# A minibinder against a flavobacterial YceI-like protein

The binder covers a surface where strands, loops and a helical stretch meet on a lipid/polyisoprenoid-binding YceI-like domain-containing protein from Flavobacteriales. All structures and binding effects here are computed predictions, not experimental findings.

Target sequence: MKNTILIFLFLISPLINCFSQDTVQWMLNSEKSLIEYKAKHILHQWTGTNKSVKGVFFLNNNESKIAIAANIADFDTGISNRDSNTIRVLDALNYPQVKFYSDQIVISEKSISFDGELDFHGIKINKKVESSFVKDGESIIIEGVFSVVLTDFEIKLPSLMLKKMEDFADISYKLVFNNL

Starting binder, 65 residues: MEENMSPDELKQKKQPQKKEVFEKIDELGFKSAKEFIKYLEKNPKDRKKADEIQALVDKNGIQFQ

Here is the predicted structure of the unmutated complex.
């Protein structure tokens, strides 16, 4: 019994040291989190949902940081041919992930603001994002929306019936973090 | 000067998976997909006709190119 307890504590300690030296680490709960995009064409609109989001939130009074990543291939529109076409259009073999990083975070009672970097399709663009913020002793929930201009990320807009899709995607997210 | 169909649109009309879409556009009273799209651009609140086309795009597995 005593030896089992020592082994358990040893396995936990390296994980904590890997993510933070002096801050509380909050790990993204992929099972409770999602990122969704909505894309539009004058004739057709569709939604892709990613439930395999990864991330970490380092909560500290003046030096909070957040890192979020999601694989492009994990977005699901419910139609296999569309999902395959998205991989081609976004060049996911060369740029397999969308990532967001920020170390400029302002937390209020019910909101959180990020000034960070969105890394998408091999292009890094600064993005300011405002979200709702709910914290209790066991979880942090961050929810929000923003839009991206697809050609700012050098994406070639695909066409349907000889008309290009609209040059934006509307992003929504629910990010649930748990304290380890 | 021909606003009905370009050579590129005629090629798309011959694709079997797009047959129902072009038939619906004609049924809705439009001479071409280009004319229909121009109508929707000028009438952004009229989504019923676009929703009918979206349903056929999904039904027939039509992909963006």
């Amino acid at each position: 019994m005593k030896n089992t307890i020592l082994i358990f504590l040893f396995l936990i300690s390296p994980l904590i040291n890997c993510f933070s030296q002096d801050t509380v680490q909050w790990m993204l709960n992929s099972e409770k989190s999602l990122i969704e995009y909505k894309a539009k064409h004058i004739l057709h609109q569709w939604t892709g949902t990613n439930k395999s989001v990864k991330g970490v939130f380092f909560l500290n009074n003046n030096e909070s940081k957040i890192a979020i990543a999601a694989n492009i291939a994990d977005f699901d529109t419910g139609i296999s041919n569309r999902d395959s076409n998205t991989i081609r259009v976004l060049d996911a073999l060369n740029y397999p992930q969308v990532k967001f990083y920020s170390d400029q975070i302002v937390i209020s009672e019910k909101s959180i603001s990020f000034d960070g970097e969105l890394d998408f399709h091999g292009i890094k663009i600064n993005k300011k994002v405002e979200s709702s913020f709910v914290k209790d002793g066991e979880s942090i929930i961050i929810e929000g929306v923003f839009s991206v201009v697809l050609t700012d990320f050098e994406i070639k807009l695909p066409s349907l019936m000889l008309k290009k899709m609209e040059d934006f995607a509307d992003i929504s997210y629910k990010l649930v973090f748990n304290n380890l | 000067m021909e606003e009905n169909m370009s050579p590129d649109e005629l090629k798309q009309k011959k694709q079997p998976q797009k047959k129902e879409v072009f038939e619906k556009i004609d049924e809705l009273g439009f001479k071409s997909a280009k004319e229909f799209i121009k109508y929707l651009e000028k009438n952004p609140k009229d989504r019923k006709k676009a929703d009918e086309i979206q349903a056929l795009v999904d039904k027939n597995g039509i992909q963006f190119q």

Each design alters the binder and is compared with the baseline, the best design up to that point.

## V21L

Binder Val21, in helix 2, rests against target Met161. The predicted effect of V21L on binding is neutral, and the baseline stays. Leu21 has no steady target contact, but binder Phe36 now meets Met161, which may compensate.

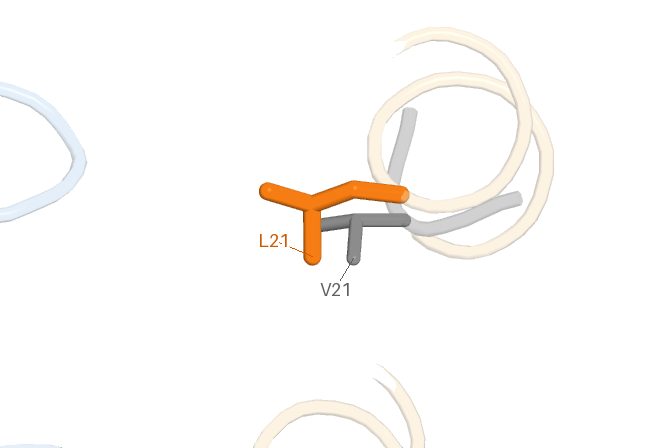
V21L with the old binder overlaid on the new pose, the old side chain gray and the new orange; target residues, blue in close-ups, are too distant to appear. Only one of the repeated predictions is pictured each time, with dashes for its possible hydrogen bonds; some don't hold up in repeat predictions, and the text doesn't count them.

## Q54F

Binder Gln54, in helix 4, lies against target His44 and hydrogen-bonds to the backbone of target Gln45. The Q54F variant looks, in prediction, like a far worse binder than the baseline and is dropped. It cannot be placed reliably on the target; a rigid ring may be too bulky here.

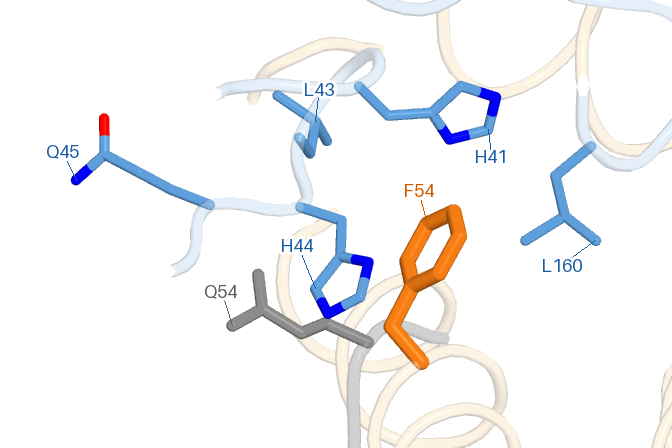
Q54F with target His41, Leu43, His44, Gln45 and Leu160.

## E41Q+I62L

Binder Glu41, in helix 3, forms a salt bridge with target Lys163, while Ile62, in the binder's tail, grazes target Leu160. Computed for E41Q+I62L: much weaker binding, so neither is kept. The binding mode becomes uncertain. Glutamine lacks the charge for a salt bridge, but neither change can be blamed individually.

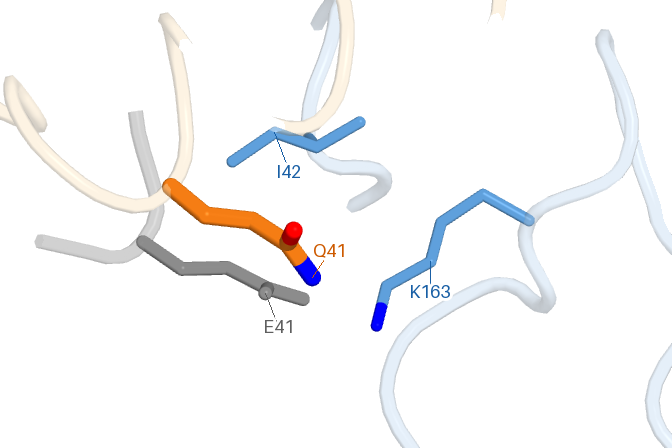
E41Q with target Ile42 and Lys163.

## I62L+Q63N

Beside Ile62 and its light touch on target Leu160, binder Gln63 leans on target Asn81 and hydrogen-bonds to its backbone. The I62L+Q63N variant shows poorer predicted binding and is set aside. Leu62 sits more fully against Leu160, and Asn63 contacts target Asn81 and Asn85. The shorter amide loses the backbone bond, one possible cost.

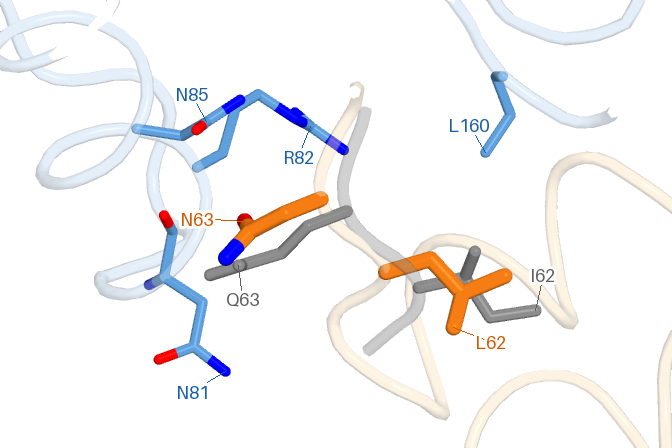
I62L+Q63N with target Asn81, Arg82, Asn85 and Leu160.

## Q12D+Q54F

Binder Gln12, in helix 1, touches target Leu162, and Gln54 meets target His44 and Gln45. For Q12D+Q54F the computed call is strongly unfavorable, and the baseline stands. No dependable pose emerges. Q54F does the same alone, so little can be learned about Asp12.

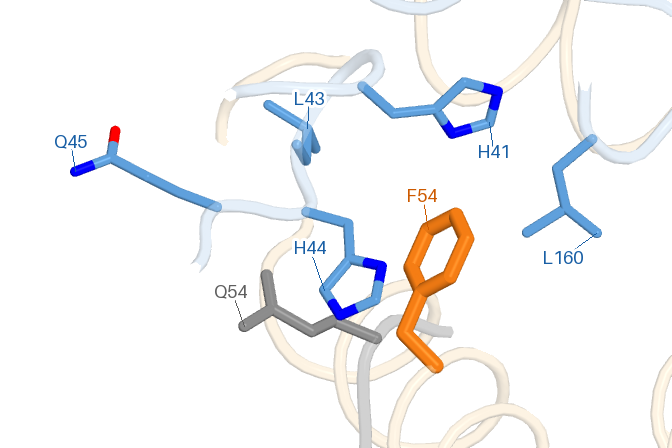
Q54F with target His41, Leu43, His44, Gln45 and Leu160.

## F22Y+F64Y

Binder Phe22, in helix 2, contacts target Met161. The tail's Phe64 nestles among target His41, His44, Trp46, Pro158, Ser159 and Leu160, its backbone bonding to Asn85. The F22Y+F64Y variant is predicted to be a better binder and becomes the baseline.

Tyr22 keeps the Met161 contact. Tyr64 occupies the same pocket and hydrogen-bonds to His44, though the Asn85 bond is gone. A ring with a hydroxyl plausibly suits this partly polar pocket, but the two changes are not tested separately. Binder Glu9 also gains contact with target Leu162, and binder Arg47 and Ala50 with target Leu43.

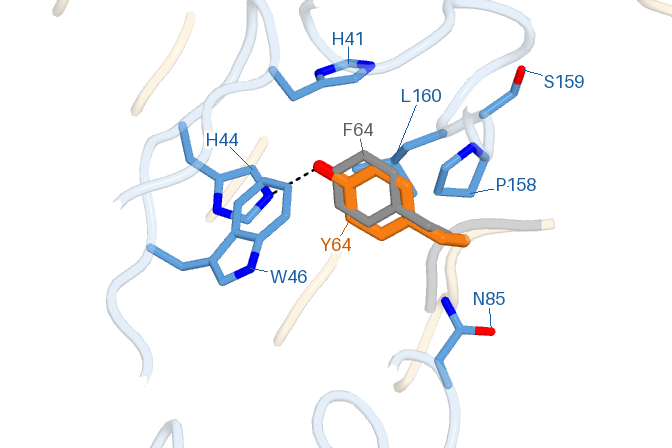
F64Y with target His41, His44, Trp46, Asn85 and Pro158 to Leu160.

## Q54K

In this baseline, binder Gln54 both touches and hydrogen-bonds to target His44. Computed for Q54K: essentially unaltered binding, so glutamine stays. Lys54 lies along target Leu43, His44 and Leu160, but loses the hydrogen bond and brings its positive charge near target Arg82. Gains and costs may cancel.

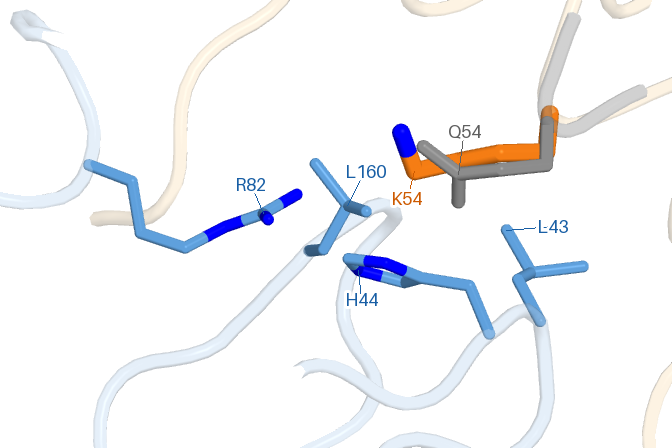
Q54K with target Leu43, His44, Arg82 and Leu160.

## D58E

Binder Asp58, in helix 4, now only brushes target Arg82. The D58E variant shows better predicted binding and is carried forward. Glu58 also only brushes Arg82, so the contacts do not explain the gain. The longer side chain may place its negative charge more favorably.

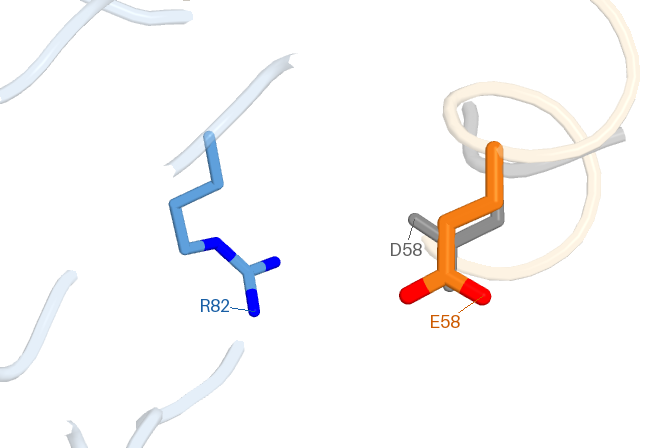
D58E with target Arg82.

## Q54K alongside Glu58

With Glu58 in place, binder Gln54 still rests on target His44. The predicted effect of Q54K here is strongly unfavorable, and it is discarded. Lys54 keeps the His44 contact, while binder Ala50 leaves target Leu43 and binder Asp8 reaches target Leu162. These shifts hardly explain so large a drop, but lysine's effect appears to depend on nearby position 58.

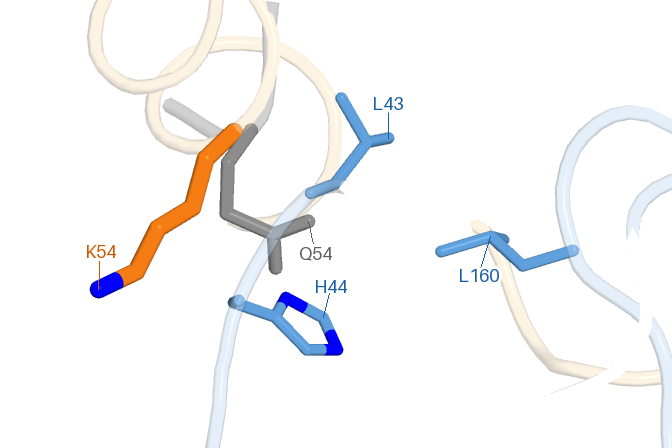
Q54K with target Leu43, His44 and Leu160.

## Q63F+Y64L

Binder Gln63 now skims target Asn81, Ser159 and Leu160, and Tyr64 fills the pocket, bonded to target His44. The Q63F+Y64L variant is modelled as a worse binder than the baseline and is not kept. Phe63 lies on target Asn81, Arg82 and Asn85. Leu64 stays in the pocket, reaches target Met165 and bonds to Asn85 through its backbone, but loses His44. That loss, or a nonpolar ring on a polar helix, may be responsible.

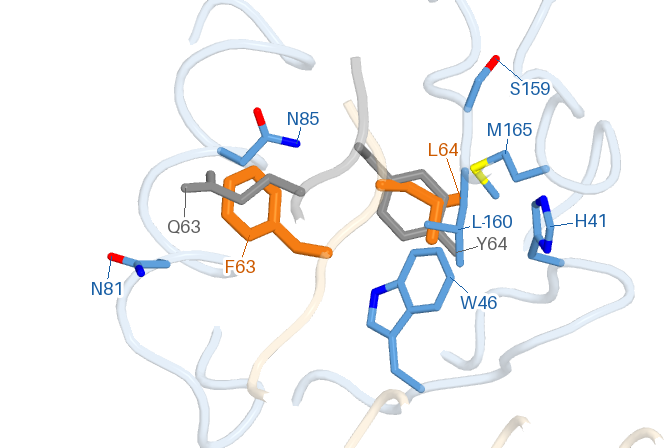
Q63F+Y64L with target residues including His41, Trp46, Asn81, Asn85 and Met165.

## Q54R+Q65N

Binder Gln54 touches target His44, and the terminal Gln65 makes a backbone-to-backbone hydrogen bond with target Ser159. Computed for Q54R+Q65N: much weaker binding, leaving the baseline in place. Both contacts survive, but binder Arg47 and Ala50 let go of target Leu43. The resemblance to Q54K in this baseline casts suspicion on the positive charge, although Asn65 may contribute.

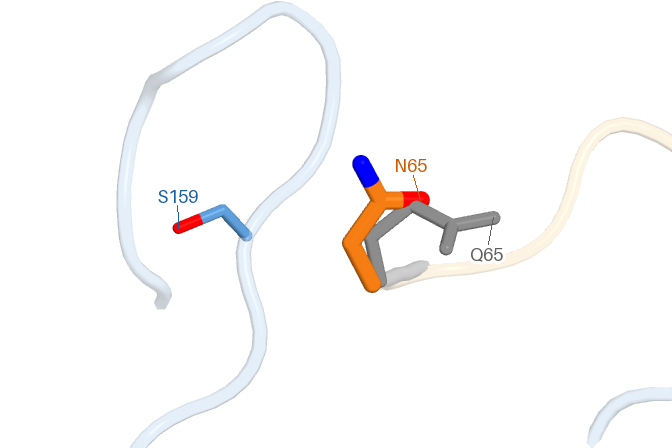
Q65N with target Ser159.

## I25T+I62V

Binder Ile25, in helix 2, grazes target Met161, as Ile62 does target Leu160. The I25T+I62V variant shows far poorer predicted binding and is dropped. Its position on the target is uncertain. Both changes trim hydrophobic bulk, so they might loosen the binder's own structure.

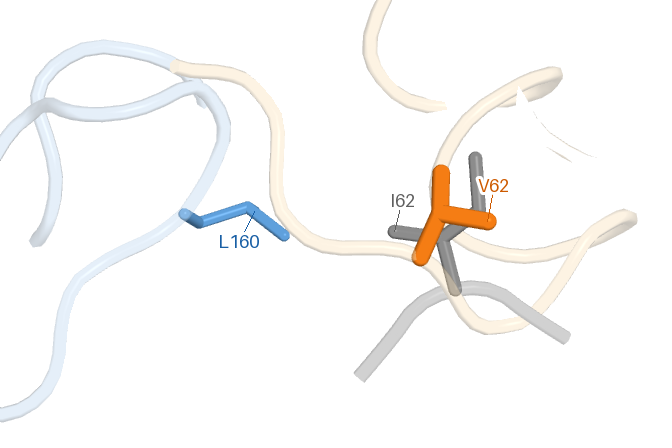
I62V overlaid on the earlier design's pose, with target Leu160.

## I53T

Binder Ile53, in helix 4, sits against target Leu43. The computed call for I53T is unfavorable, so isoleucine remains. Thr53 scarcely reaches Leu43, and the smaller, polar side chain probably leaves that leucine less well covered.

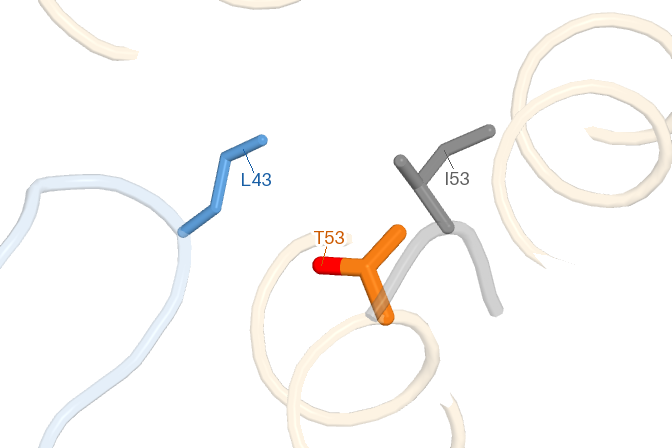
I53T with target Leu43.

## K18Y+Q63E

Binder Lys18, in helix 2, has no steady target contact, and Gln63 skims target Asn81, Ser159 and Leu160. The K18Y+Q63E variant looks like a better binder in prediction and becomes the baseline. Glu63 hydrogen-bonds to Asn81, while Tyr18 brushes target Met161 and binder Tyr22 leaves it. An acid should suit a polar helix that also carries Arg82, but either change could supply the gain.

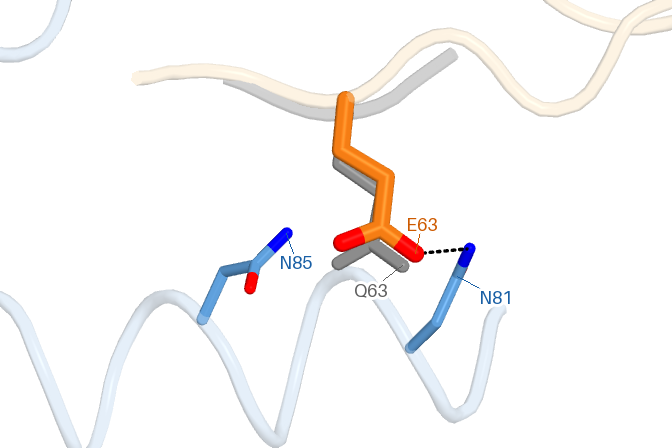
Q63E with target Asn81 and Asn85.

## Y64K+Q65D

Binder Tyr64 fills the pocket between target His44 and Leu160, and Gln65 bonds through its backbone to target Ser159. Computed for Y64K+Q65D: weaker binding, so neither is adopted. Lys64 still hydrogen-bonds to His44 but loses Leu160, and Asp65 keeps the backbone bond. A flexible, charged chain probably fills the pocket less well than a ring, though the acid may also matter.

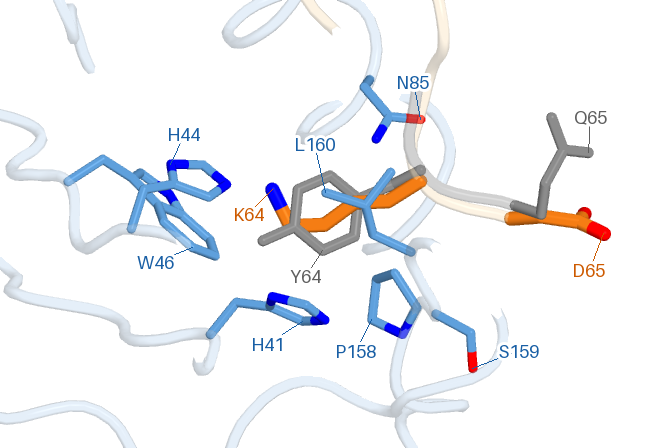
Y64K+Q65D with target His41, His44, Trp46, Asn85 and Pro158 to Leu160.

## E9D+E41Q

Binder Glu9, in helix 1, touches target Leu162, and Glu41 pairs with target Lys163. The E9D+E41Q variant shows about unchanged predicted binding, and the baseline stays. Asp9 keeps its contact, while Gln41 only grazes target Ile42 and Lys163. The salt bridge seems dispensable here, perhaps offset by new contacts from binder Lys34 to Leu162 and binder Gln54 to target Leu43.

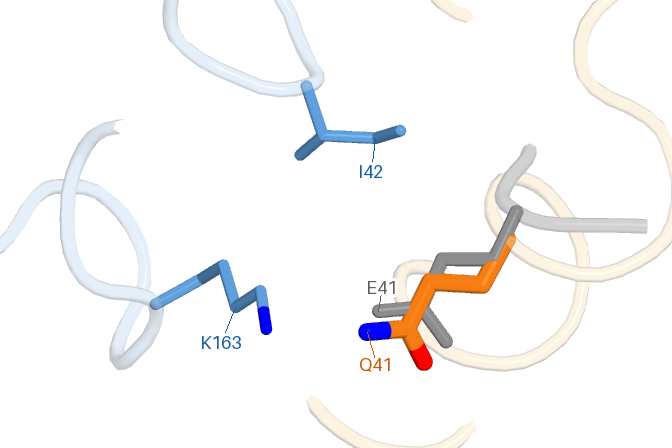
E41Q with target Ile42 and Lys163.

## The best design

The best design carries K18Y+F22Y+D58E+Q63E+F64Y. It is predicted to bind far better than the start, with a confidently modelled interface.

Final sequence: MEENMSPDELKQKKQPQYKEVYEKIDELGFKSAKEFIKYLEKNPKDRKKADEIQALVEKNGIEYQ

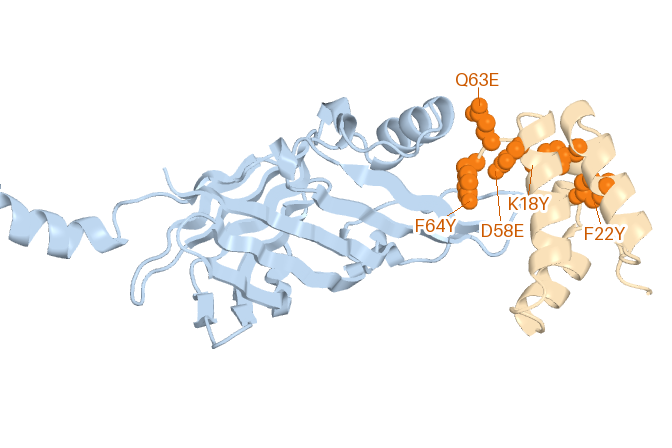
The whole final complex, with the target pale blue, the binder pale orange and side chains that differ from the start as orange spheres.

## What the target wants

The predictions favor hydrophobic cover for two target loops. Binder Ile37, Leu40, Ala50 and Ile53 cover target Ile42 and Leu43, whose backbone also bonds to binder Arg47. Binder Val21, Val57 and helix 1 meet target Leu160 to Leu162.

In the binder's tail, the favored combination is tyrosine at 64, filling the pocket by target His44 and Trp46, glutamate at 63 facing target Asn81, and a backbone bond from 65 to target Ser159. Glutamate is preferred to aspartate at binder position 58, near target Arg82, and glutamine remains the safest residue at 54.

The predictions argue against phenylalanine at binder position 54, a positive charge there alongside Glu58, and threonine at 53. Every design that replaces the ring at 64 with a nonaromatic side chain, or alters Ile62, also fares worse, though always with a second change present.